The starting design was a 65-residue minibinder modelled against macrophage migration inhibitory factor (MIF) from Eubacteriales. Its second and third helices made most of the interface, lying against a target helix and the neighbouring loops, while its N-terminal end added contacts of its own. All structures and binding outcomes described here were computed, and none was confirmed by experiment.

Target sequence: MPRITVKTNVFLNREKKYRMTLEFKEAIELIPCEKASFVMADFEDEAFMLFGDEAASDPCAAIEVAVIQDAIDKYDKEIFVQVLARMTETVMKYTQIPEDRIFAYYRNSPLWTYKRQDIIGTLVHV

Starting binder sequence: GYTKMQEELLEKYGVTEEEYMEAMNEADEELRQDPNYYNMSSEEREALNYALLEDVMREMSEAKQ

Co-folded model of the target and the binder:
């Protein structure tokens, strides 16, 4: 049940956001317990962001992927690294931001609900 | 949706998907250089961005003549 947030100081039109979401869904399919149909992506573009010593904000971005804690503990770390690498490539493709100005990381969620159910407990024991 | 819109624009201007992406990137750059960029709403930026995209594709189409 991944939630993906992209924060950037670059403008992204809605078509780019849509197409980036399709590519993020493809990347998520690398994780065995995750499904593209459950991807929720949101975009915080045109943000005021400072990275480095620049007086003006040169282009930069941060990619946060919220995943269920059990997924991170269960599968090979290399799969999760590959997913972030693909998402970084997607951001570079649509924004032209240099790779060294993009952060990508996971945020684990110890408690998560969907359809008013605890999906961590439900998925493990049902 | 956006796939259908892209297909229509590709046909209208006789450009490839690669050329469409190049045009979109050029339109983004032109938008960022607009003197009123920071005074526009997001809706205004979206509208101007697409007008610029069509201008770039029109120039590409004319260059193929």
């Amino acid at each position: 049940m991944p939630r993906i947030t992209v924060k950037t100081n670059v403008f992204l039109n809605r078509e780019k956001k849509y197409r980036m979401t399709l590519e993020f869904k493809e990347a998520i399919e690398l994780i065995p317990c995750e499904k593209a149909s459950f991807v929720m992506a949101d975009f915080e573009d045109e943000a005021f962001m400072l990275f480095g010593d620049e007086a003006a904000s040169d282009p930069c971005a941060a990619i946060e992927v919220a995943v269920i804690q059990d997924a991170i503990d269960k599968y090979d770390k290399e799969i999760f690294v590959q997913v972030l690498a693909r998402m970084t490539e997607t951001v570079m493709k649509y924004t032209q931001i240099p790779e060294d100005r993009i952060f990508a990381y996971y945020r684990n969620s110890p408690l998560w609900t969907y359809k008013r159910q605890d999906i961590i407990g439900t998925l493990v024991h049902v | 949706g956006y796939t259908k819109m892209q297909e229509e624009l590709l046909e209208k201007y006789g450009v490839t998907e690669e050329e469409y992406m190049e045009a979109m990137n050029e339109a983004d750059e032109e938008l960022r250089q607009d003197p009123n960029y920071y005074n526009m709403s997001s809706e205004e930026r979206e509208a101007l961005n697409y007008a610029l995209l069509e201008d770039v594709m029109r120039e590409m189409s004319e260059a193929k003549q």

On helix 2, binder Tyr20 hydrogen-bonded to target Glu15, Met21 rested on target Tyr94, and Met24, Asn25 and Asp28 gathered around target Lys16. Helix 3 met target Phe11, Asn13, Arg14, Glu15 and Glu46, while binder Tyr2 and Gln6 both reached target Arg19. At each step, a script made substitutions in the best design so far, called the incumbent, and the variant was compared with it.

## Step 1: M21E+N25I

With M21E+N25I in place, predicted binding was weaker than for the starting design. On helix 2, Met21 had packed against target Tyr94 and Asn25 had hydrogen-bonded to target Lys16. The variant could not be placed reliably, so its contacts were unknown. A charge in place of a hydrophobic contact and the loss of a polar group were both plausible costs, and the pair was discarded.

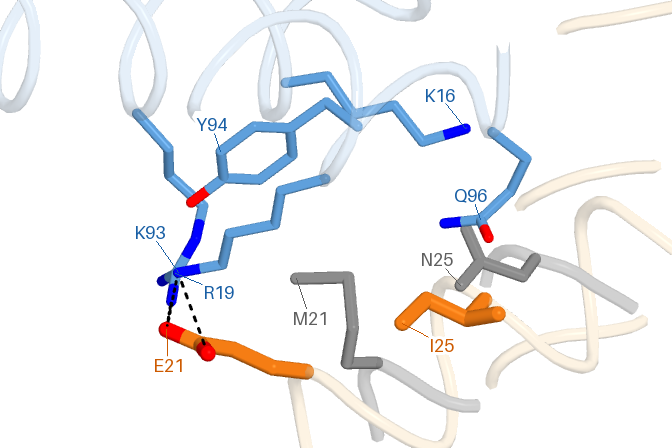
M21E+N25I near target Lys16, Lys93 and Tyr94, with old side chains in gray, new ones in orange and target residues in blue. Throughout, dashed lines are the polar contacts of just the one model drawn; the discussion ignores those that don't recur across predictions.

## Step 2: R45K

Scoring R45K suggested better binding in the model, and the variant became the incumbent. On helix 3, Lys45 did what arginine had done, packing against target Phe11 and Glu46 and forming a salt bridge with the latter. Both side chains offer an aliphatic stem for an aromatic ring and a positive tip for a carboxylate. Binder Asn25 also gained contact with target Gln96, but the local contacts did not explain the preference for lysine.

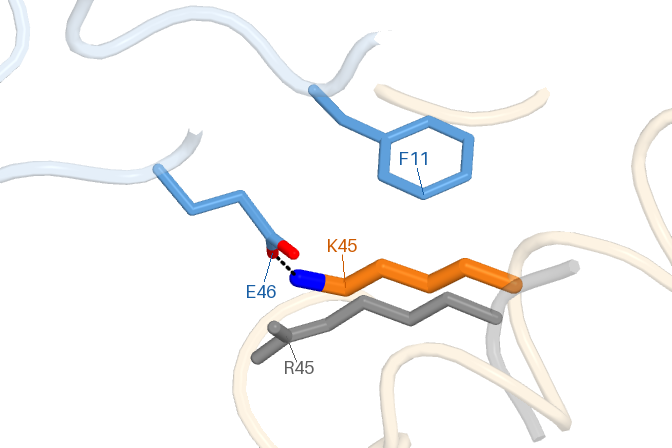
R45K beside target Phe11 and Glu46.

## Step 3: N25Q+N49S

Bearing N25Q+N49S, the binder was predicted to bind more strongly, and both substitutions were kept. Gln25 gave up the hydrogen bond to target Lys16 and only grazed target Lys93 and Gln96. On helix 3, Ser49 retained the hydrogen bond to target Asn13 but lost asparagine's packing on Phe11. Meanwhile, binder Met5, Met24 and Tyr50 gained packing against target Glu15, Tyr94 and Asn13, respectively. The benefit may have come from this wider settling of the interface, although neither substitution could be credited alone.

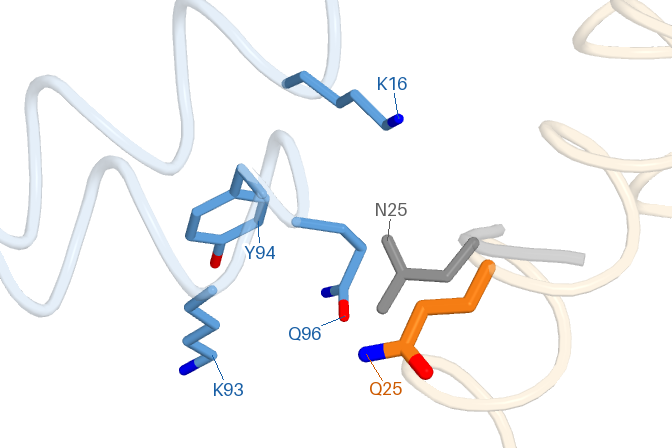
N25Q with target Lys16, Lys93, Tyr94 and Gln96.

## Step 4: M21E

In our computational screen, M21E was predicted to weaken binding greatly, and it was rejected. Met21 had lain against target Lys93 and Tyr94, whereas the glutamate variant yielded no dependable bound structure. Although a nearby lysine might seem to invite an acid, the result suggested that this patch favored hydrophobic contact with the lysine stem and tyrosine ring.

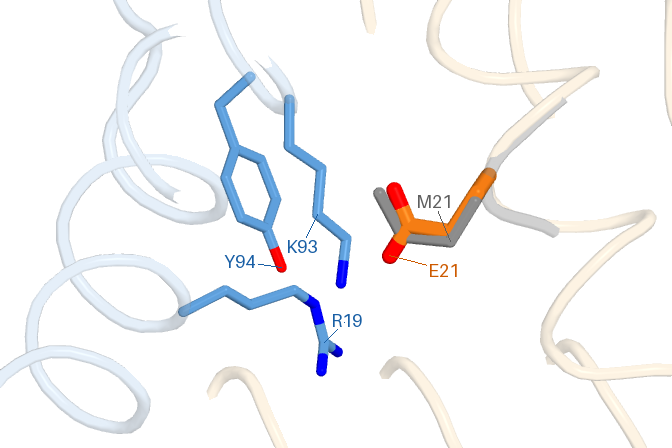
M21E laid onto the earlier design's pose, near target Arg19, Lys93 and Tyr94.

## Step 5: M21E+M24L

As a variant of the incumbent, M21E+M24L was a far weaker predicted binder and was set aside. Met24, a helical turn from Met21, had spanned target Glu15, Lys16 and Tyr94. No convincing complex emerged with both methionines replaced. Since M21E had already been very damaging alone, the step revealed little about leucine at position 24.

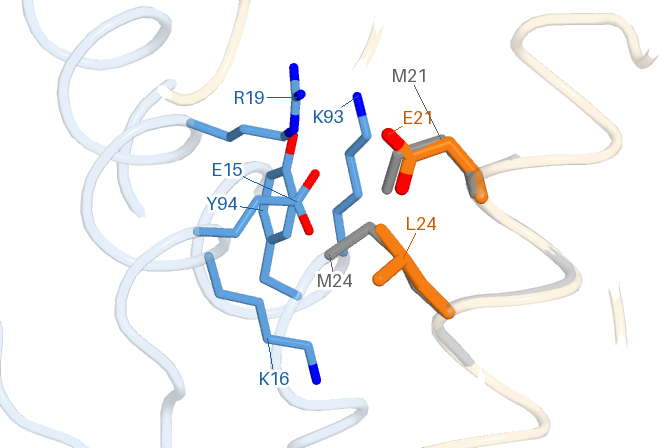
M21E+M24L superimposed on the earlier pose, with target Glu15, Lys16, Lys93 and Tyr94.

## Step 6: E46Y

Modelled engagement of the target by the E46Y variant waned sharply, and the incumbent stood. The binder's Glu46, on helix 3, had packed against target Asn13 and Arg14 and hydrogen-bonded to the Arg14 backbone. With tyrosine there, the binder's placement became uncertain. A carboxylate suits the exposed backbone amides at the start of a helix, where target Arg14 lay, and a bulky neutral ring probably could not fill that role.

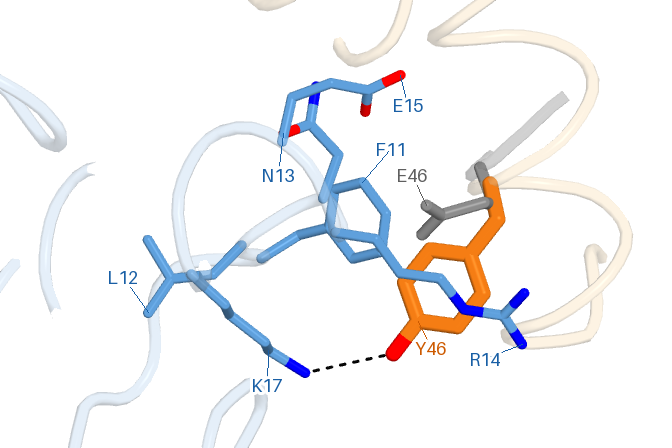
Binder E46Y beside target Asn13, Arg14 and Glu15.

## Step 7: Y20I+K45P

With Y20I+K45P in place, computed binding was much weaker than for the incumbent, and neither substitution was retained. Tyr20 had packed against and hydrogen-bonded to target Glu15, while Lys45 had joined target Phe11 and Glu46. Isoleucine lacks the hydroxyl, and proline removes the charge and can distort a helix. Either might have been responsible, and there was no trustworthy pose to inspect.

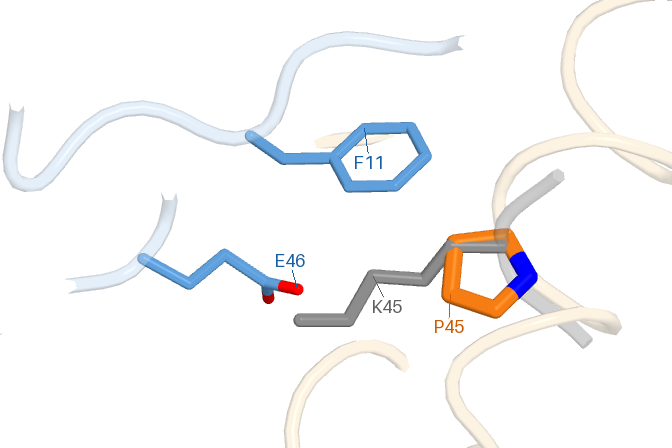
K45P overlaid on the earlier pose, next to target Phe11 and Glu46.

## Step 8: D28A+S49A

Scoring D28A+S49A pointed to far poorer predicted binding, so the pair was dropped. Asp28 on helix 2 had formed a salt bridge with target Lys16, and Ser49 a hydrogen bond with target Asn13. Alanine favors helices, but its side chain can make neither interaction. The variant had no well-defined binding mode, suggesting that at least one of these polar links mattered.

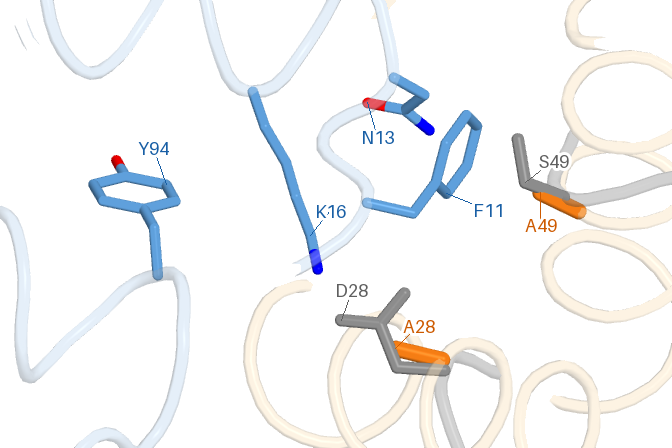
D28A+S49A placed on the earlier pose, with target Phe11, Asn13, Lys16 and Tyr94.

## Step 9: Y37D

Bearing the Y37D substitution, the binder was expected to bind less strongly, and it was not carried forward. Tyr37, in the loop between helices 2 and 3, had only brushed target Phe11. Asp37 made no consistent contact, although binder Lys45 regained packing on target Glu46. These small changes did not readily explain the loss; an altered loop shape or repulsion from the target's nearby acids may have contributed.

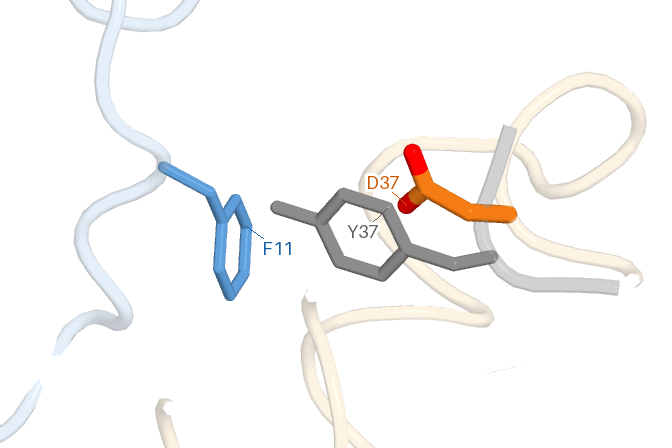
Y37D near target Phe11.

## Step 10: K45M+L53A

K45M+L53A was predicted in our screen to weaken binding severely and was discarded. Lys45 had packed against target Phe11 and paired with target Glu46, while Leu53, further along helix 3, had scarcely reached target Glu15. The variant's position on the target was unresolved. Methionine preserves a long stem but cannot form the salt bridge, a plausible cause, though shortening Leu53 might also have loosened the binder's own fold.

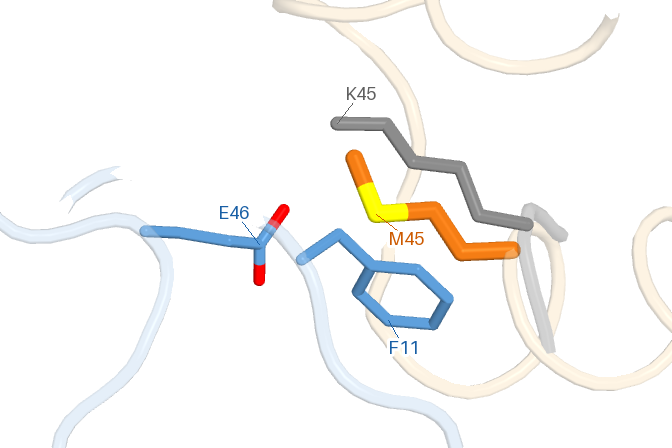
K45M with target Phe11 and Glu46.

## Step 11: M24I+E46A

Relative to the incumbent, M24I+E46A was a much weaker binder by prediction and was rejected. It put a rigid, branched side chain where Met24 had lain across target Glu15, Lys16 and Tyr94, and it removed the binder carboxylate that held the backbone of target Arg14. No reliable complex was obtained. The result agreed with a need for binder Glu46, as in step 6, without isolating it.

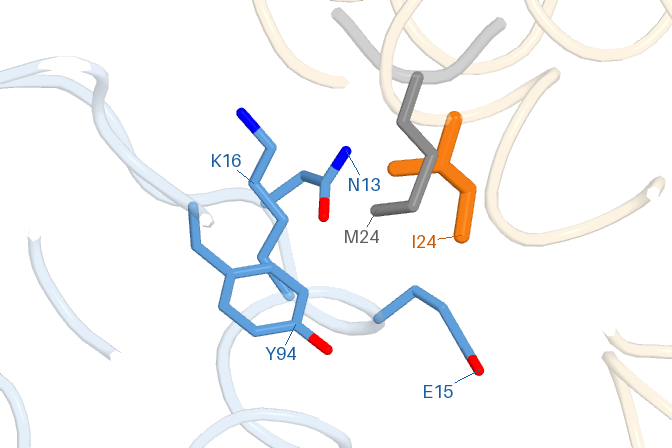
M24I among target Asn13, Glu15, Lys16 and Tyr94.

## Step 12: Q6G+Y50E

Predicted engagement by the Q6G+Y50E variant fell steeply, leaving the incumbent in place. Gln6 on helix 1 had packed against and hydrogen-bonded to target Arg19, whereas Gly6 merely skimmed target Glu15. Tyr50 had packed against target Asn13 and Glu15 and hydrogen-bonded to the backbone of Arg14 and Glu15; Glu50 held no lasting contact, perhaps because target Glu15 repelled it. Binder Tyr2 also lost contacts, and new links from binder Glu17 and Tyr20 to target Arg19 did not compensate.

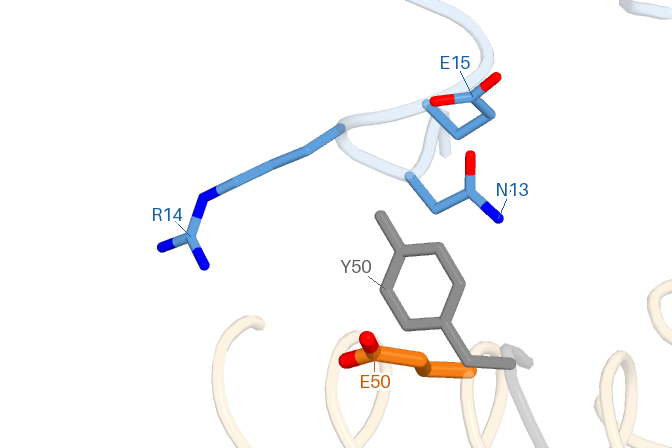
Y50E beside target Asn13, Arg14 and Glu15.

## Step 13: D28E+S49P

With D28E+S49P in place, modelled binding was far weaker, and the pair was not adopted. Asp28 and Ser49 had secured target Lys16 and Asn13, respectively, but the variant could not be positioned with confidence. Proline removed the serine hydroxyl and may have disrupted helix 3. Glutamate kept the charge at a longer reach, and whether that alone would be tolerated remained unknown.

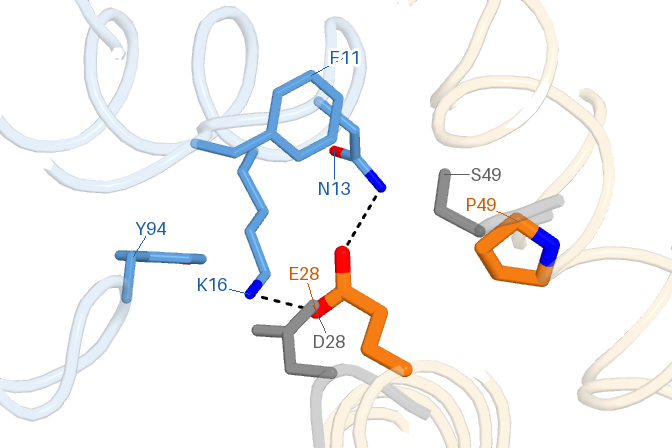
D28E+S49P with target Phe11, Asn13, Lys16 and Tyr94.

## Step 14: Y2Q+Q6S

Scoring Y2Q+Q6S indicated better predicted binding, and this variant became the incumbent. Tyr2 had packed against target Arg14, Glu15 and Tyr18 and made a backbone hydrogen bond to Arg19; Gln2 only lightly touched target Leu22. Ser6 kept the hydrogen bond to target Arg19 without glutamine's packing. Binder Thr3 now packed against target Glu15 and Tyr18 and hydrogen-bonded to Glu15, while binder Glu43 lost a salt bridge to target Arg14. The N-terminus appeared to have rearranged, with Thr3 taking over much of the tyrosine's role.

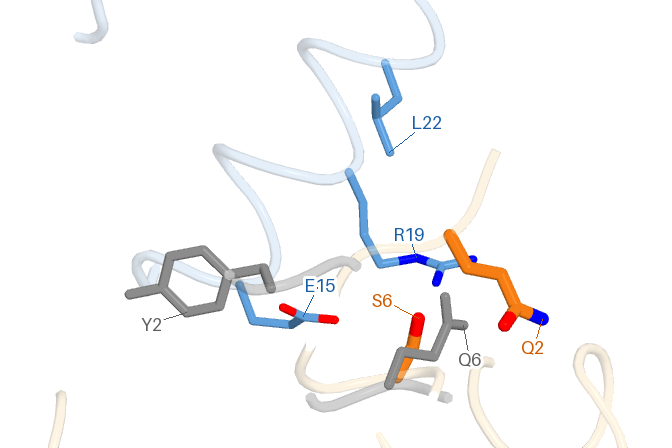
Y2Q+Q6S near target Glu15, Arg19 and Leu22, with the old binder laid onto the new pose.

## Step 15: S42H+E43D

Carrying S42H+E43D, the binder was computed to bind more strongly, and both substitutions were retained. Early in helix 3, Ser42 had hydrogen-bonded to target Glu46. His42 instead packed against target Phe11 and Glu46 and hydrogen-bonded to target Asp45, and binder Lys45 recovered packing on target Glu46. Position 43 had no persistent contact before or after. The imidazole, offering both a flat face and polar nitrogens, was the likelier source of the gain, though it was not tested alone.

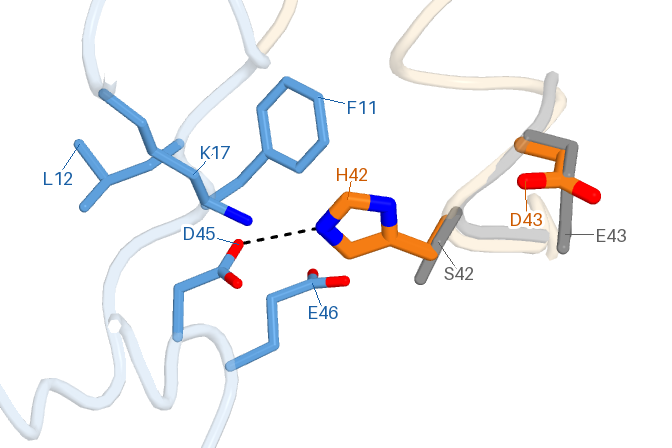
S42H+E43D with target Phe11, Asp45 and Glu46.

## Step 16: Q25I+Y38K

Our screen predicted that Q25I+Y38K would weaken binding greatly, and the incumbent was kept. Gln25 had made only glancing contact with target Lys93 and Gln96, and loop residue Tyr38 had no regular partner on the target, yet the variant lacked a credible pose. The contacts did not account for so large a loss, which may have arisen within the binder's fold.

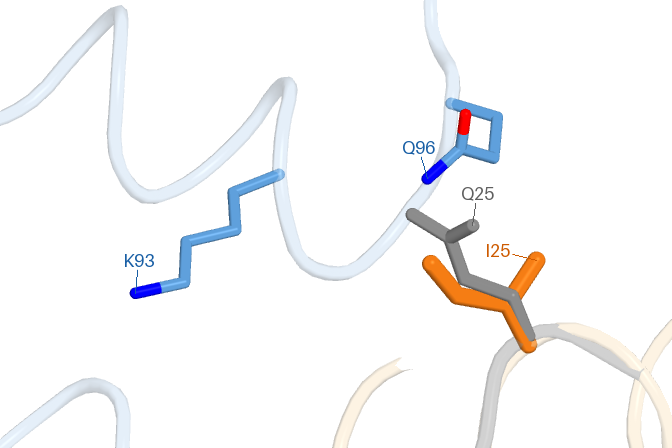
Q25I superimposed on the earlier pose, near target Lys93 and Gln96.

## Step 17: M21F+Y37V

As a variant of the incumbent, M21F+Y37V was a weaker predicted binder and was set aside. Phe21 packed against target Lys93 and Tyr94 as methionine had, while Val37 lost tyrosine's faint contacts with target Phe11 and Glu46. Binder His42 gained packing on target Asp45, but Ser6 lost its hydrogen bond to target Arg19. A hydrophobic residue at position 21 thus preserved the local contacts, and the decline could not be assigned to either substitution.

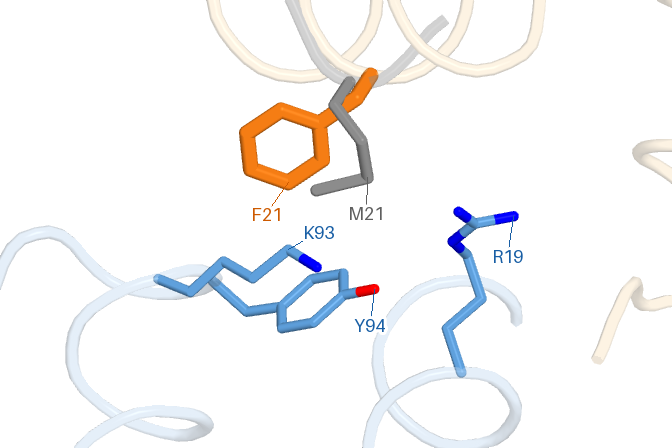
M21F beside target Arg19, Lys93 and Tyr94.

## Step 18: E29K

Computed engagement by the E29K variant persisted essentially unchanged, and the substitution was not taken up. Neither glutamate nor lysine at this helix 2 position maintained contact with the target, which probably explained why reversing the charge mattered so little.

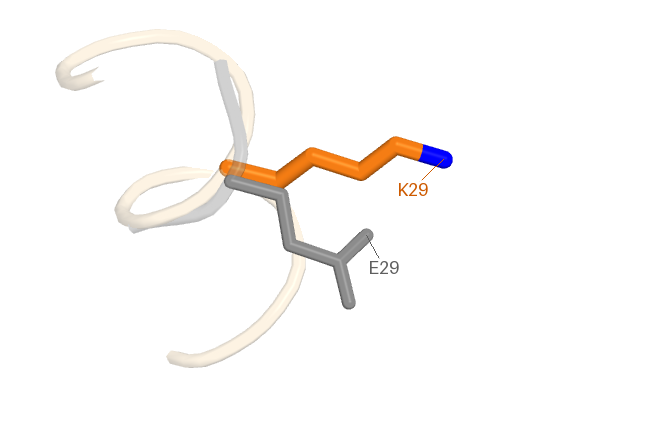
E29K, with no target residue close enough to be drawn.

## The final design and what the target favored

The best design overall was the incumbent from step 15, carrying Y2Q+Q6S+N25Q+S42H+E43D+R45K+N49S. It was predicted to bind far better than the starting design, and its interface was modelled with confidence.

Final binder sequence: GQTKMSEELLEKYGVTEEEYMEAMQEADEELRQDPNYYNMSHDEKEALSYALLEDVMREMSEAKQ

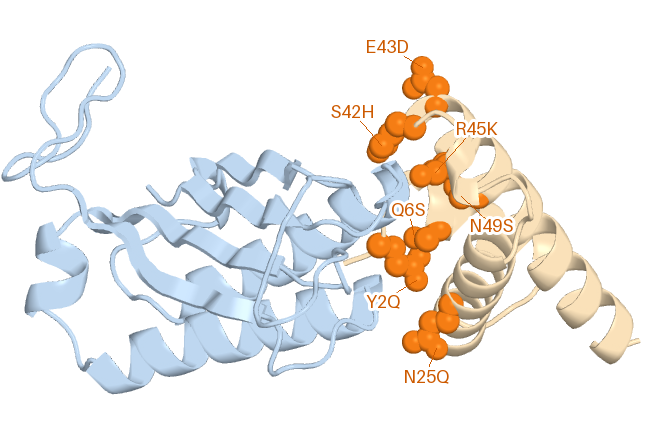
The whole final complex, with the target in pale blue, the binder in pale orange and side chains that differ from the start as orange spheres.

The predictions favored a binder that gripped the start of the target helix and the loop before it with polar groups. On binder helix 3, Glu46 and Tyr50 supplied a carboxylate and a phenol to the target backbone around Arg14 and Glu15, and Ser49 offered a small hydrogen-bonding partner to target Asn13. Binder His42 and Lys45 combined packing on target Phe11 with polar links to target Asp45 and Glu46, while binder Leu31 added hydrophobic cover to the same ring.

On helix 2, the favored arrangement placed flexible hydrophobic side chains at positions 21 and 24 against target Tyr94, a tyrosine at 20 against target Glu15, and acids at 17 and 28 opposite target Arg19 and Lys16. Near the N-terminus, the small hydroxyl residues Thr3 and Ser6 served target Glu15 and Arg19.

Single substitutions argued most directly against an acid at binder position 21 or 37 and a tyrosine at 46. Paired substitutions argued, less specifically, against proline in helix 3, an acid at 50, isoleucine at 25, and removal of the polar groups at 20, 28, 45, 46 and 49. Overall, the predictions favored keeping the central anchors intact while refining the fit of the side chains around them.